The target is a protein containing a peptidase S24/S26A/S26B/S26C domain. The binding site lies toward its N-terminus, where helices and neighbouring loops present hydrophobic side chains alongside charged ones.

Target sequence: MLTHDQIWNALDRLAERAGLSASALAKRAGLDPTTFNKSKRITPDGRERWPSTESVAKALAATGTTVDTFVQFIEDTARSVQAVPLLGFAEAGTGGYFDDGGFPVGKGWDEVGLPSVNDEHAYALEISGDSMKPAYRDGDVIIVSPGSPIRRGDRVVVKTKDGEVMVKELKRRTAKVIELQSLNPAHKDRVIDAKNVEWIARIVWASQ

The starting design is a 75-residue minibinder: SFNSPNGVRLVEQPGDGEYIFEALDADGKVHRVRLRLFFDEDNNIKGMEADVDDLDEDKQLPLVLLAVREVKKLR

Predicted complex (target, then binder):
Amino acid sequence: MLTHDQIWNALDRLAERAGLSASALAKRAGLDPTTFNKSKRITPDGRERWPSTESVAKALAATGTTVDTFVQFIEDTARSVQAVPLLGFAEAGTGGYFDDGGFPVGKGWDEVGLPSVNDEHAYALEISGDSMKPAYRDGDVIIVSPGSPIRRGDRVVVKTKDGEVMVKELKRRTAKVIELQSLNPAHKDRVIDAKNVEWIARIVWASQ
Amino acid sequence: SFNSPNGVRLVEQPGDGEYIFEALDADGKVHRVRLRLFFDEDNNIKGMEADVDDLDEDKQLPLVLLAVREVKKLR
Repeated sequence: MLTHDQIWNALDRLAERAGLSASALAKRAGLDPTTFNKSKRITPDGRERWPSTESVAKALAATGTTVDTFVQFIEDTARSVQAVPLLGFAEAGTGGYFDDGGFPVGKGWDEVGLPSVNDEHAYALEISGDSMKPAYRDGDVIIVSPGSPIRRGDRVVVKTKDGEVMVKELKRRTAKVIELQSLNPAHKDRVIDAKNVEWIARIVWASQ
Repeated sequence: SFNSPNGVRLVEQPGDGEYIFEALDADGKVHRVRLRLFFDEDNNIKGMEADVDDLDEDKQLPLVLLAVREVKKLR
């Protein structure tokens, strides 16, 4: 979910890039000069006020900025500090929490501050239950980097289209299959049809 | 149940540049997003029009932008 701060910060960046104040941007867009003022972003009773679709569309047109660029400003603003969303494994197995690239969506996630992992889409998963033992215990935190390249021997999180979420070591990846080695020597390796994989992402850190 | 990790899914494409999505709001309610996009020759989105059913105009933009991001992945 996109947040109130992300959207308004993107508008501020739009104005800054154009060399305009918030009021000058609104005026250029043919809007009331106060439309984008900071005093209008929270109502007097403390409620969040969002810019309208029409107001943003007019501001983009007035500055010659594409909608794609505006969305990029939103995403860039979210990464000014390396804070990563913290999710549970129950959420990882449920629809609605990740985009098609395996990135968390929405707002209201808890966050953890970590050293930069050189991936703006990185997120944290908190392990719930015993299914990842002995590699990971209940309450352990792993950092997942969807944007990092995955190599043979890397530990990965894999979500199947059936909703199964697993942590394994990548043994081999082809266009047709993904071969995964169990981290628990008592369990067998998995071979998964590549078309049944919803997403796969590299684990780059664990809290152990 | 709403089975999309993005909180948004394409329901229909009535015409070129026209999309109907379903999207989750912050309260977990599903809304229908009607979206019309205007593309330049490089496939950039140079303009947009949208409306979100059953949601005040000043609350629609977050859902509209989620739908826009989804269109870029489809194209």

At the outset, the binder's helix lays Leu61, Pro62, Leu65 and Leu66 against the target. Binder Met48, on a strand, rests on target Thr53 and Val67, and binder Ile45 forms a backbone hydrogen bond with that valine.

All structures and binding effects here come from a computer model, not from experiment. Each mutant is made from, and compared with, the best design so far, called the incumbent.

## Mutant 1: positions 44 and 72

Asn44 to Arg and Lys72 to Arg together make the modelled interaction stronger. In a binder loop, Asn44 only grazes the target, whereas Arg44 packs on target Thr66. On the helix, Lys72 hardly reaches target Asp68, but Arg72 forms a salt bridge with it. Arginine's length and broad charged tip plausibly suit this acidic partner. Either mutation could be responsible, and both enter the incumbent.

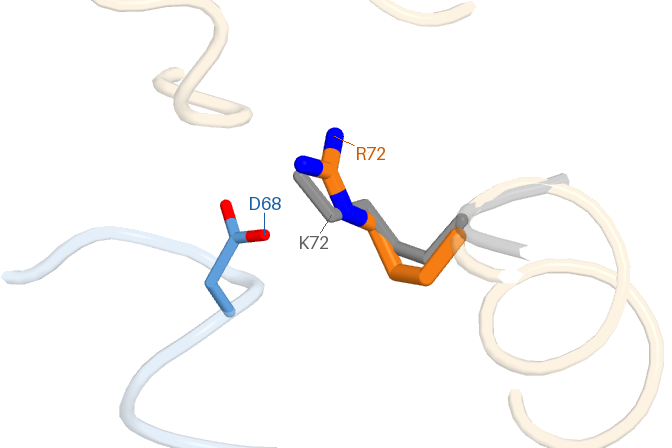
Lys72 to Arg beside target Asp68, with the old side chain gray, the new one orange and the target blue. These views use one predicted model apiece and draw its polar contacts as dashes; the description keeps to bonds found in a majority of the models.

## Mutant 2: positions 50 and 60

With Ala50 to Val and Gln60 to Ser, the modelled interaction gets far weaker. Both original residues, on the strand and helix respectively, merely brush target Thr53. The model cannot place this mutant reliably, so there are no new contacts to explain the loss. The incumbent stays.

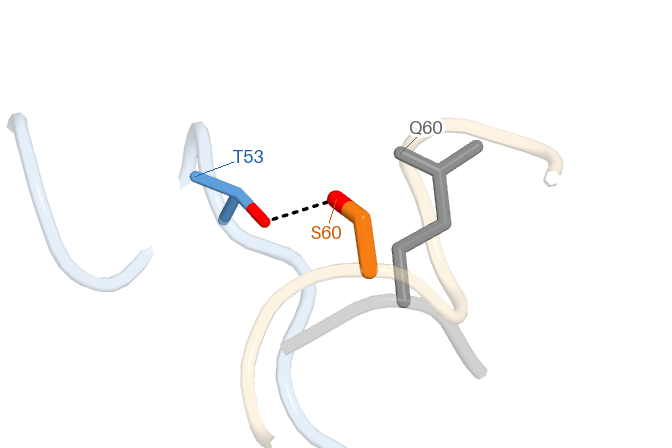
Gln60 to Ser, shown with target Thr53.

## Mutant 3: positions 48 and 58

Met48 to Tyr and Asp58 to Leu weaken the modelled interaction sharply. Tyr48 keeps methionine's contacts and adds hydrogen bonds to the backbone of target Thr53 and Ala57. Loop residue Asp58 skims target Trp50, while Leu58 packs on target Arg49. The added contacts do not explain the outcome, though a rigid ring may fit poorly, and leucine removes a negative charge near an arginine. Neither mutation is kept.

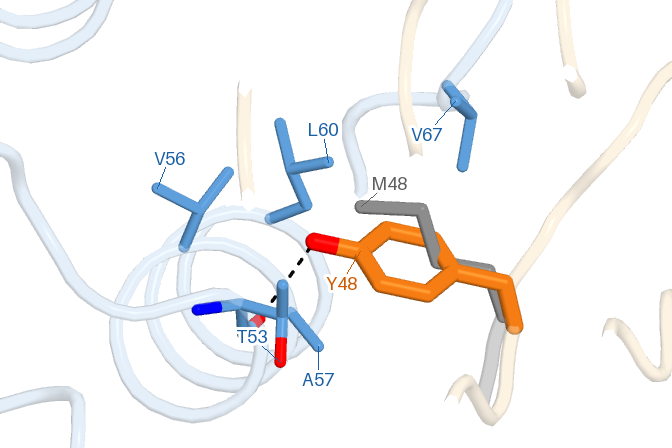
Met48 to Tyr among target Thr53, Val56, Ala57, Leu60 and Val67.

## Mutant 4: positions 22 and 69

Combining Glu22 to Asp with Arg69 to Met gives a stronger modelled interaction. Strand position 22 has no lasting target contact in either form. On the helix, Arg69 packs only on target Val71, while Met69 also reaches target Leu2 and Ile74. A flexible, uncharged side chain probably suits this hydrophobic patch better. Binder Arg72 also gains packing on Val71 and a salt bridge to target Glu75. The contacts point toward position 69, although it is not tested alone. This mutant becomes the incumbent.

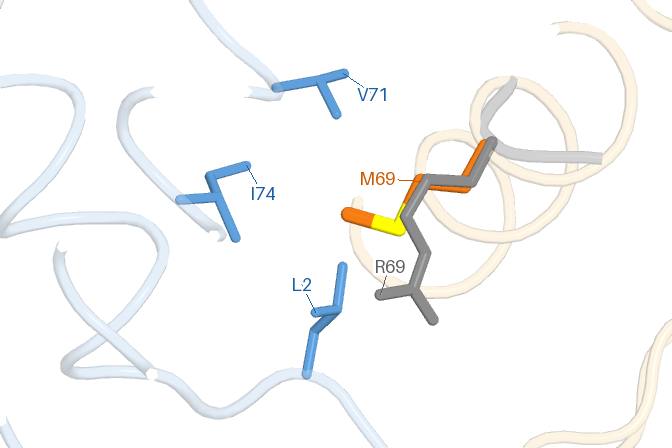
Arg69 to Met with target Leu2, Val71 and Ile74, the old binder overlaid on the new pose.

## Mutant 5: positions 48 and 50

After Met48 to Glu and Ala50 to Val, the modelled interaction is much weaker. No dependable binding pose emerges. Glutamate would put a charge where methionine packs on target Thr53 and Val67, which is likely costly, but Val50 also appears in mutant 2 and may contribute. The incumbent is unchanged.

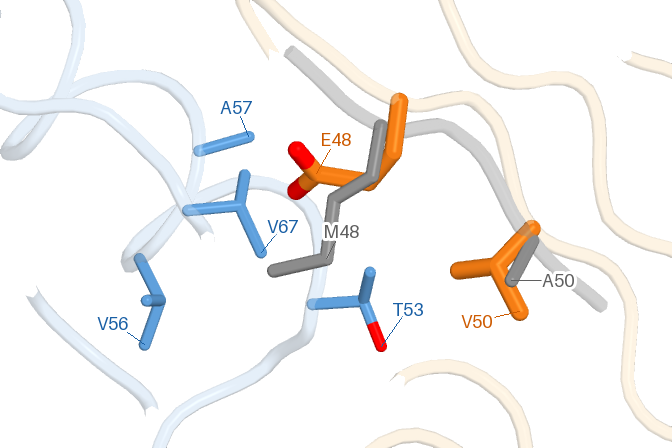
Met48 to Glu and Ala50 to Val overlaid on the earlier pose, with target Thr53, Val56, Ala57 and Val67.

## Mutant 6: positions 48, 64 and 72

Met48 to Phe, Val64 to Pro and Arg72 to Gln leave the modelled interaction far weaker. Phe48 retains methionine's partners, and Pro64, like valine, scarcely meets target Thr53. Neutral Gln72 hydrogen-bonds to target Asp68 but gives up the salt bridges to Asp68 and Glu75. Binder Pro62 and Leu65 also lose target Ile7, perhaps because the new proline distorts the helix. The causes cannot be separated, and all three mutations are dropped.

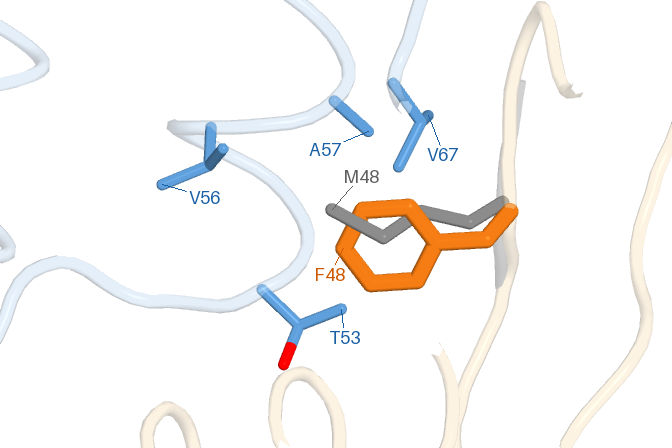
Met48 to Phe beside target Thr53, Val56, Ala57 and Val67.

## Mutant 7: positions 58 and 64

Asp58 to Ala with Val64 to Asn weakens the modelled interaction. Position 58 stays at the fringe of target Trp50, while Asn64 gains a hydrogen bond to target Thr53. The contacts offer no clear cause. Losing an acid near the target's arginines may matter, as may asparagine's low preference for helices. The incumbent stands.

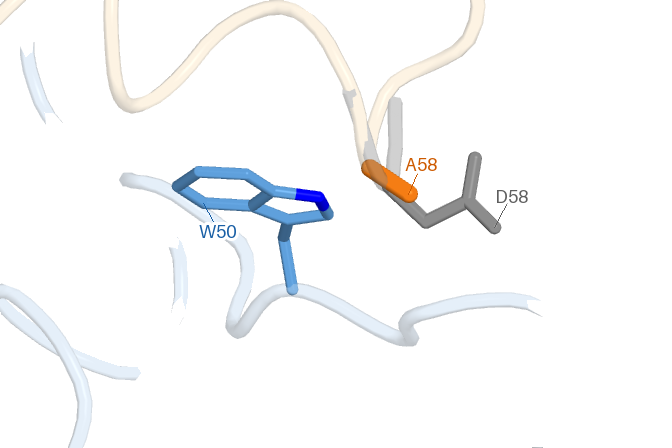
Asp58 to Ala, shown with target Trp50.

## Mutant 8: positions 48 and 50

Pairing Met48 to Leu with Ala50 to Val produces a large drop in the modelled interaction. Shorter, branched Leu48 holds target Val67 but loses target Thr53, which Val50, like alanine, only grazes. Every mutant carrying Val50 fares badly, suggesting little room there, though it always comes with another mutation. Both are set aside.

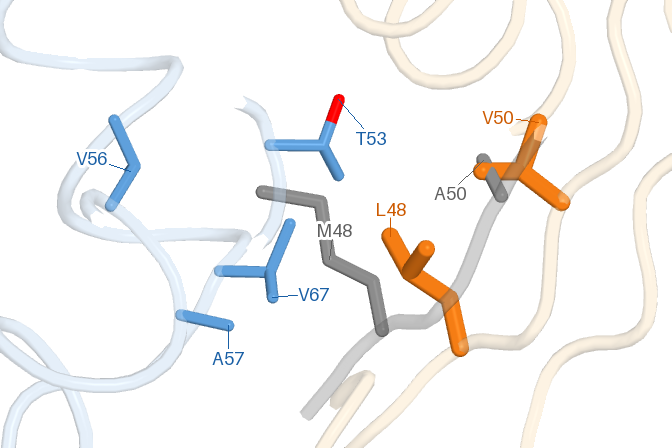
Met48 to Leu and Ala50 to Val near target Thr53, Val56, Ala57 and Val67.

## Mutant 9: positions 40 and 68

When Asp40 to Glu accompanies Val68 to Gly, the modelled interaction gets much weaker. Originally, loop residue Asp40 lies just within reach of target Thr66, and binder Val68 lightly touches target Val67 and Val71. The mutant's placement is too uncertain to interpret, but glycine removes a hydrophobic side chain and could loosen the helix. The incumbent remains.

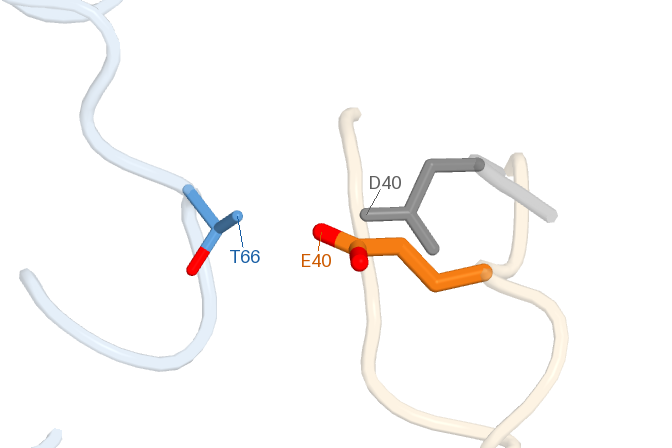
Asp40 to Glu, shown with target Thr66.

## Mutant 10: positions 69 and 72

Met69 to Arg and Arg72 to Lys, both returns to starting residues, weaken the modelled interaction greatly. Arg69 keeps target Val71 but loses target Leu2 and Ile74. Lys72 forms neither of arginine's salt bridges, so positive charge alone seems insufficient. Binder Leu65 also loses target Phe70. This supports the joint value of Met69 and Arg72, which stay in the incumbent.

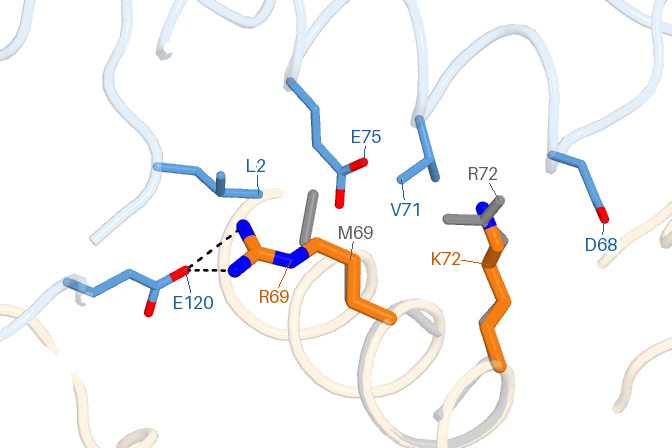
Met69 to Arg and Arg72 to Lys with target Leu2, Asp68, Val71, Glu75 and Glu120, the old binder overlaid on the new pose.

## Mutant 11: positions 61 and 64

Leu61 to Lys plus Val64 to Ile yields a far weaker modelled interaction. The model finds no trustworthy arrangement. Leu61 packs on target Pro51 and Thr53, where lysine would probably bury a charge, although the bulkier Ile64 might also crowd Thr53. Neither is carried forward.

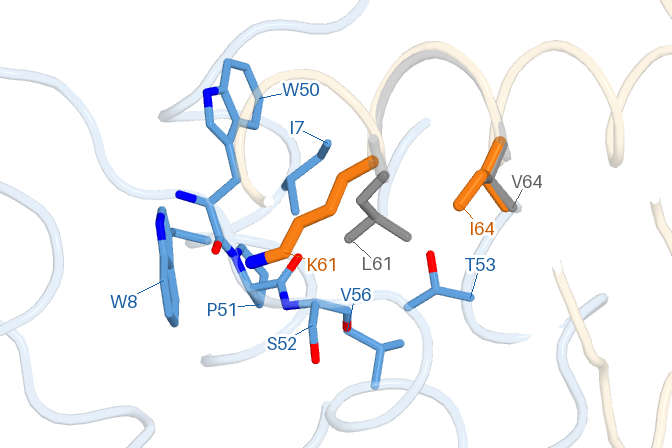
Leu61 to Lys and Val64 to Ile overlaid on the earlier pose, with target Ile7, Trp8, Trp50, Pro51, Ser52, Thr53 and Val56.

## Mutant 12: positions 46, 59 and 68

Lys46 to Leu, Lys59 to Glu and Val68 to Ile strengthen the modelled interaction. On the strand, Leu46 is as peripheral as lysine, brushing target Thr66 and Val67. In the loop, Lys59 only skims target Trp50, whereas Glu59 forms a salt bridge with target Arg47. The larger Ile68 turns a glancing contact with target Val67 into packing.

Binder Asp58 also gains a salt bridge to target Arg49 and a backbone hydrogen bond with Trp50, and binder Met48 reaches target Ala57. Reversing the charge at position 59 may draw the loop toward the arginines, but no mutation is isolated. All three join the incumbent.

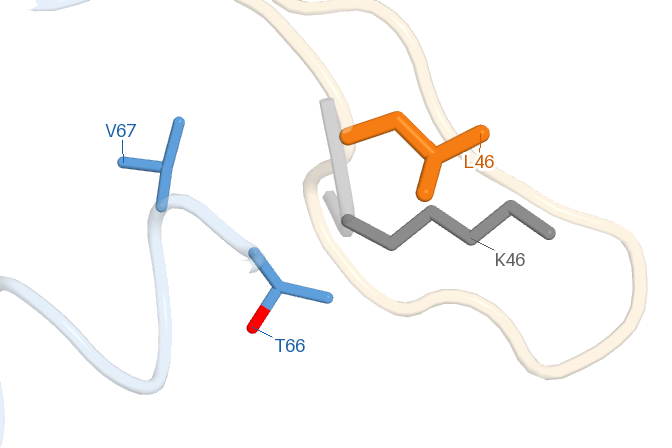
Lys46 to Leu beside target Thr66 and Val67.

## Mutant 13: positions 3 and 48

With Asn3 to Tyr and Met48 to Phe, the modelled interaction weakens. Loop position 3 makes no persistent target contact before or after. Phe48 packs on the same target residues as methionine: Thr53, Val56, Ala57 and Val67. The contacts leave the loss unexplained, though methionine's flexible chain may fit more comfortably. The incumbent is retained.

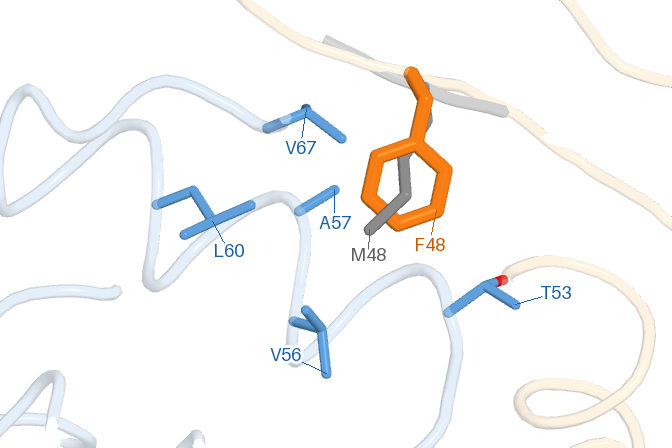
Met48 to Phe among target Thr53, Val56, Ala57, Leu60 and Val67.

## Mutant 14: positions 26 and 68

Ala26 to Glu and Ile68 to Val leave the modelled interaction essentially unchanged. Loop position 26 grazes target Met1 either way. Val68 gives up isoleucine's packing on target Val67, and binder Met48 loses target Ala57. These contacts therefore seem dispensable, hinting that Ile68 is not the main source of mutant 12's gain. The incumbent keeps its place.

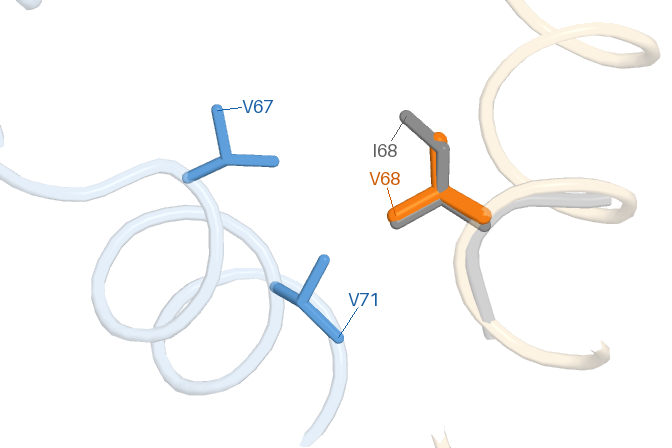
Ile68 to Val beside target Val67 and Val71.

## Mutant 15: positions 2 and 62

Phe2 to Trp and Pro62 to Asp make the modelled interaction weaker. Neither aromatic residue at loop position 2 stays in contact with the target. Early in the helix, Pro62 packs on target Ile7 and Trp50, while Asp62 keeps only Trp50. A charged side chain is probably a poor match for this nonpolar spot. Both mutations are discarded.

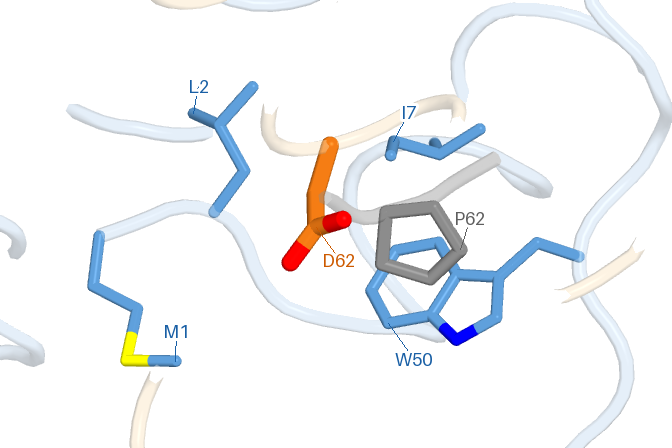
Pro62 to Asp with target Met1, Leu2, Ile7 and Trp50.

## What the target wants

The best design is mutant 12, which also carries the mutations of mutants 1 and 4. Its modelled interaction is far stronger than the starting design's, and its interface is predicted with confidence.

Final sequence: SFNSPNGVRLVEQPGDGEYIFDALDADGKVHRVRLRLFFDEDNRILGMEADVDDLDEDEQLPLVLLAIMEVRKLR

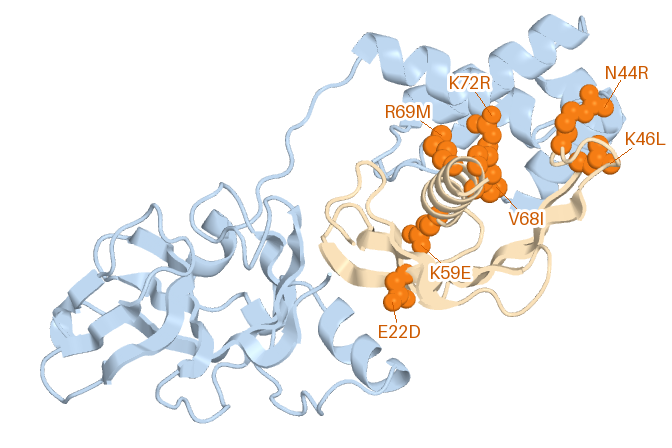
The final complex, with the target pale blue, the binder pale orange and side chains that differ from the start as orange spheres.

The predictions favor a nonpolar helical face on the binder: Leu61, Pro62, Leu65, Leu66 and Met69, covering target Leu2, Ile7, Trp50, Pro51, Phe70, Val71 and Ile74. Either isoleucine or valine appears acceptable at binder position 68. Beside the helix, they favor flexible Met48 against target Thr53, Val56, Ala57 and Val67, with binder Ile45 making backbone hydrogen bonds to target Val67 and Asp68.

Around this core, they favor complementary charges: binder Arg72 for target Asp68 and Glu75, and binder Asp58 and Glu59 for the target loop bearing Arg47 and Arg49.

Because the mutations come in groups, the cautions are inferences. The predictions argue against charge at binder positions 48, 61, 62 and 69, rings or leucine at 48, valine at 50, proline or glycine in mid-helix, and giving up Asp58 or Arg72.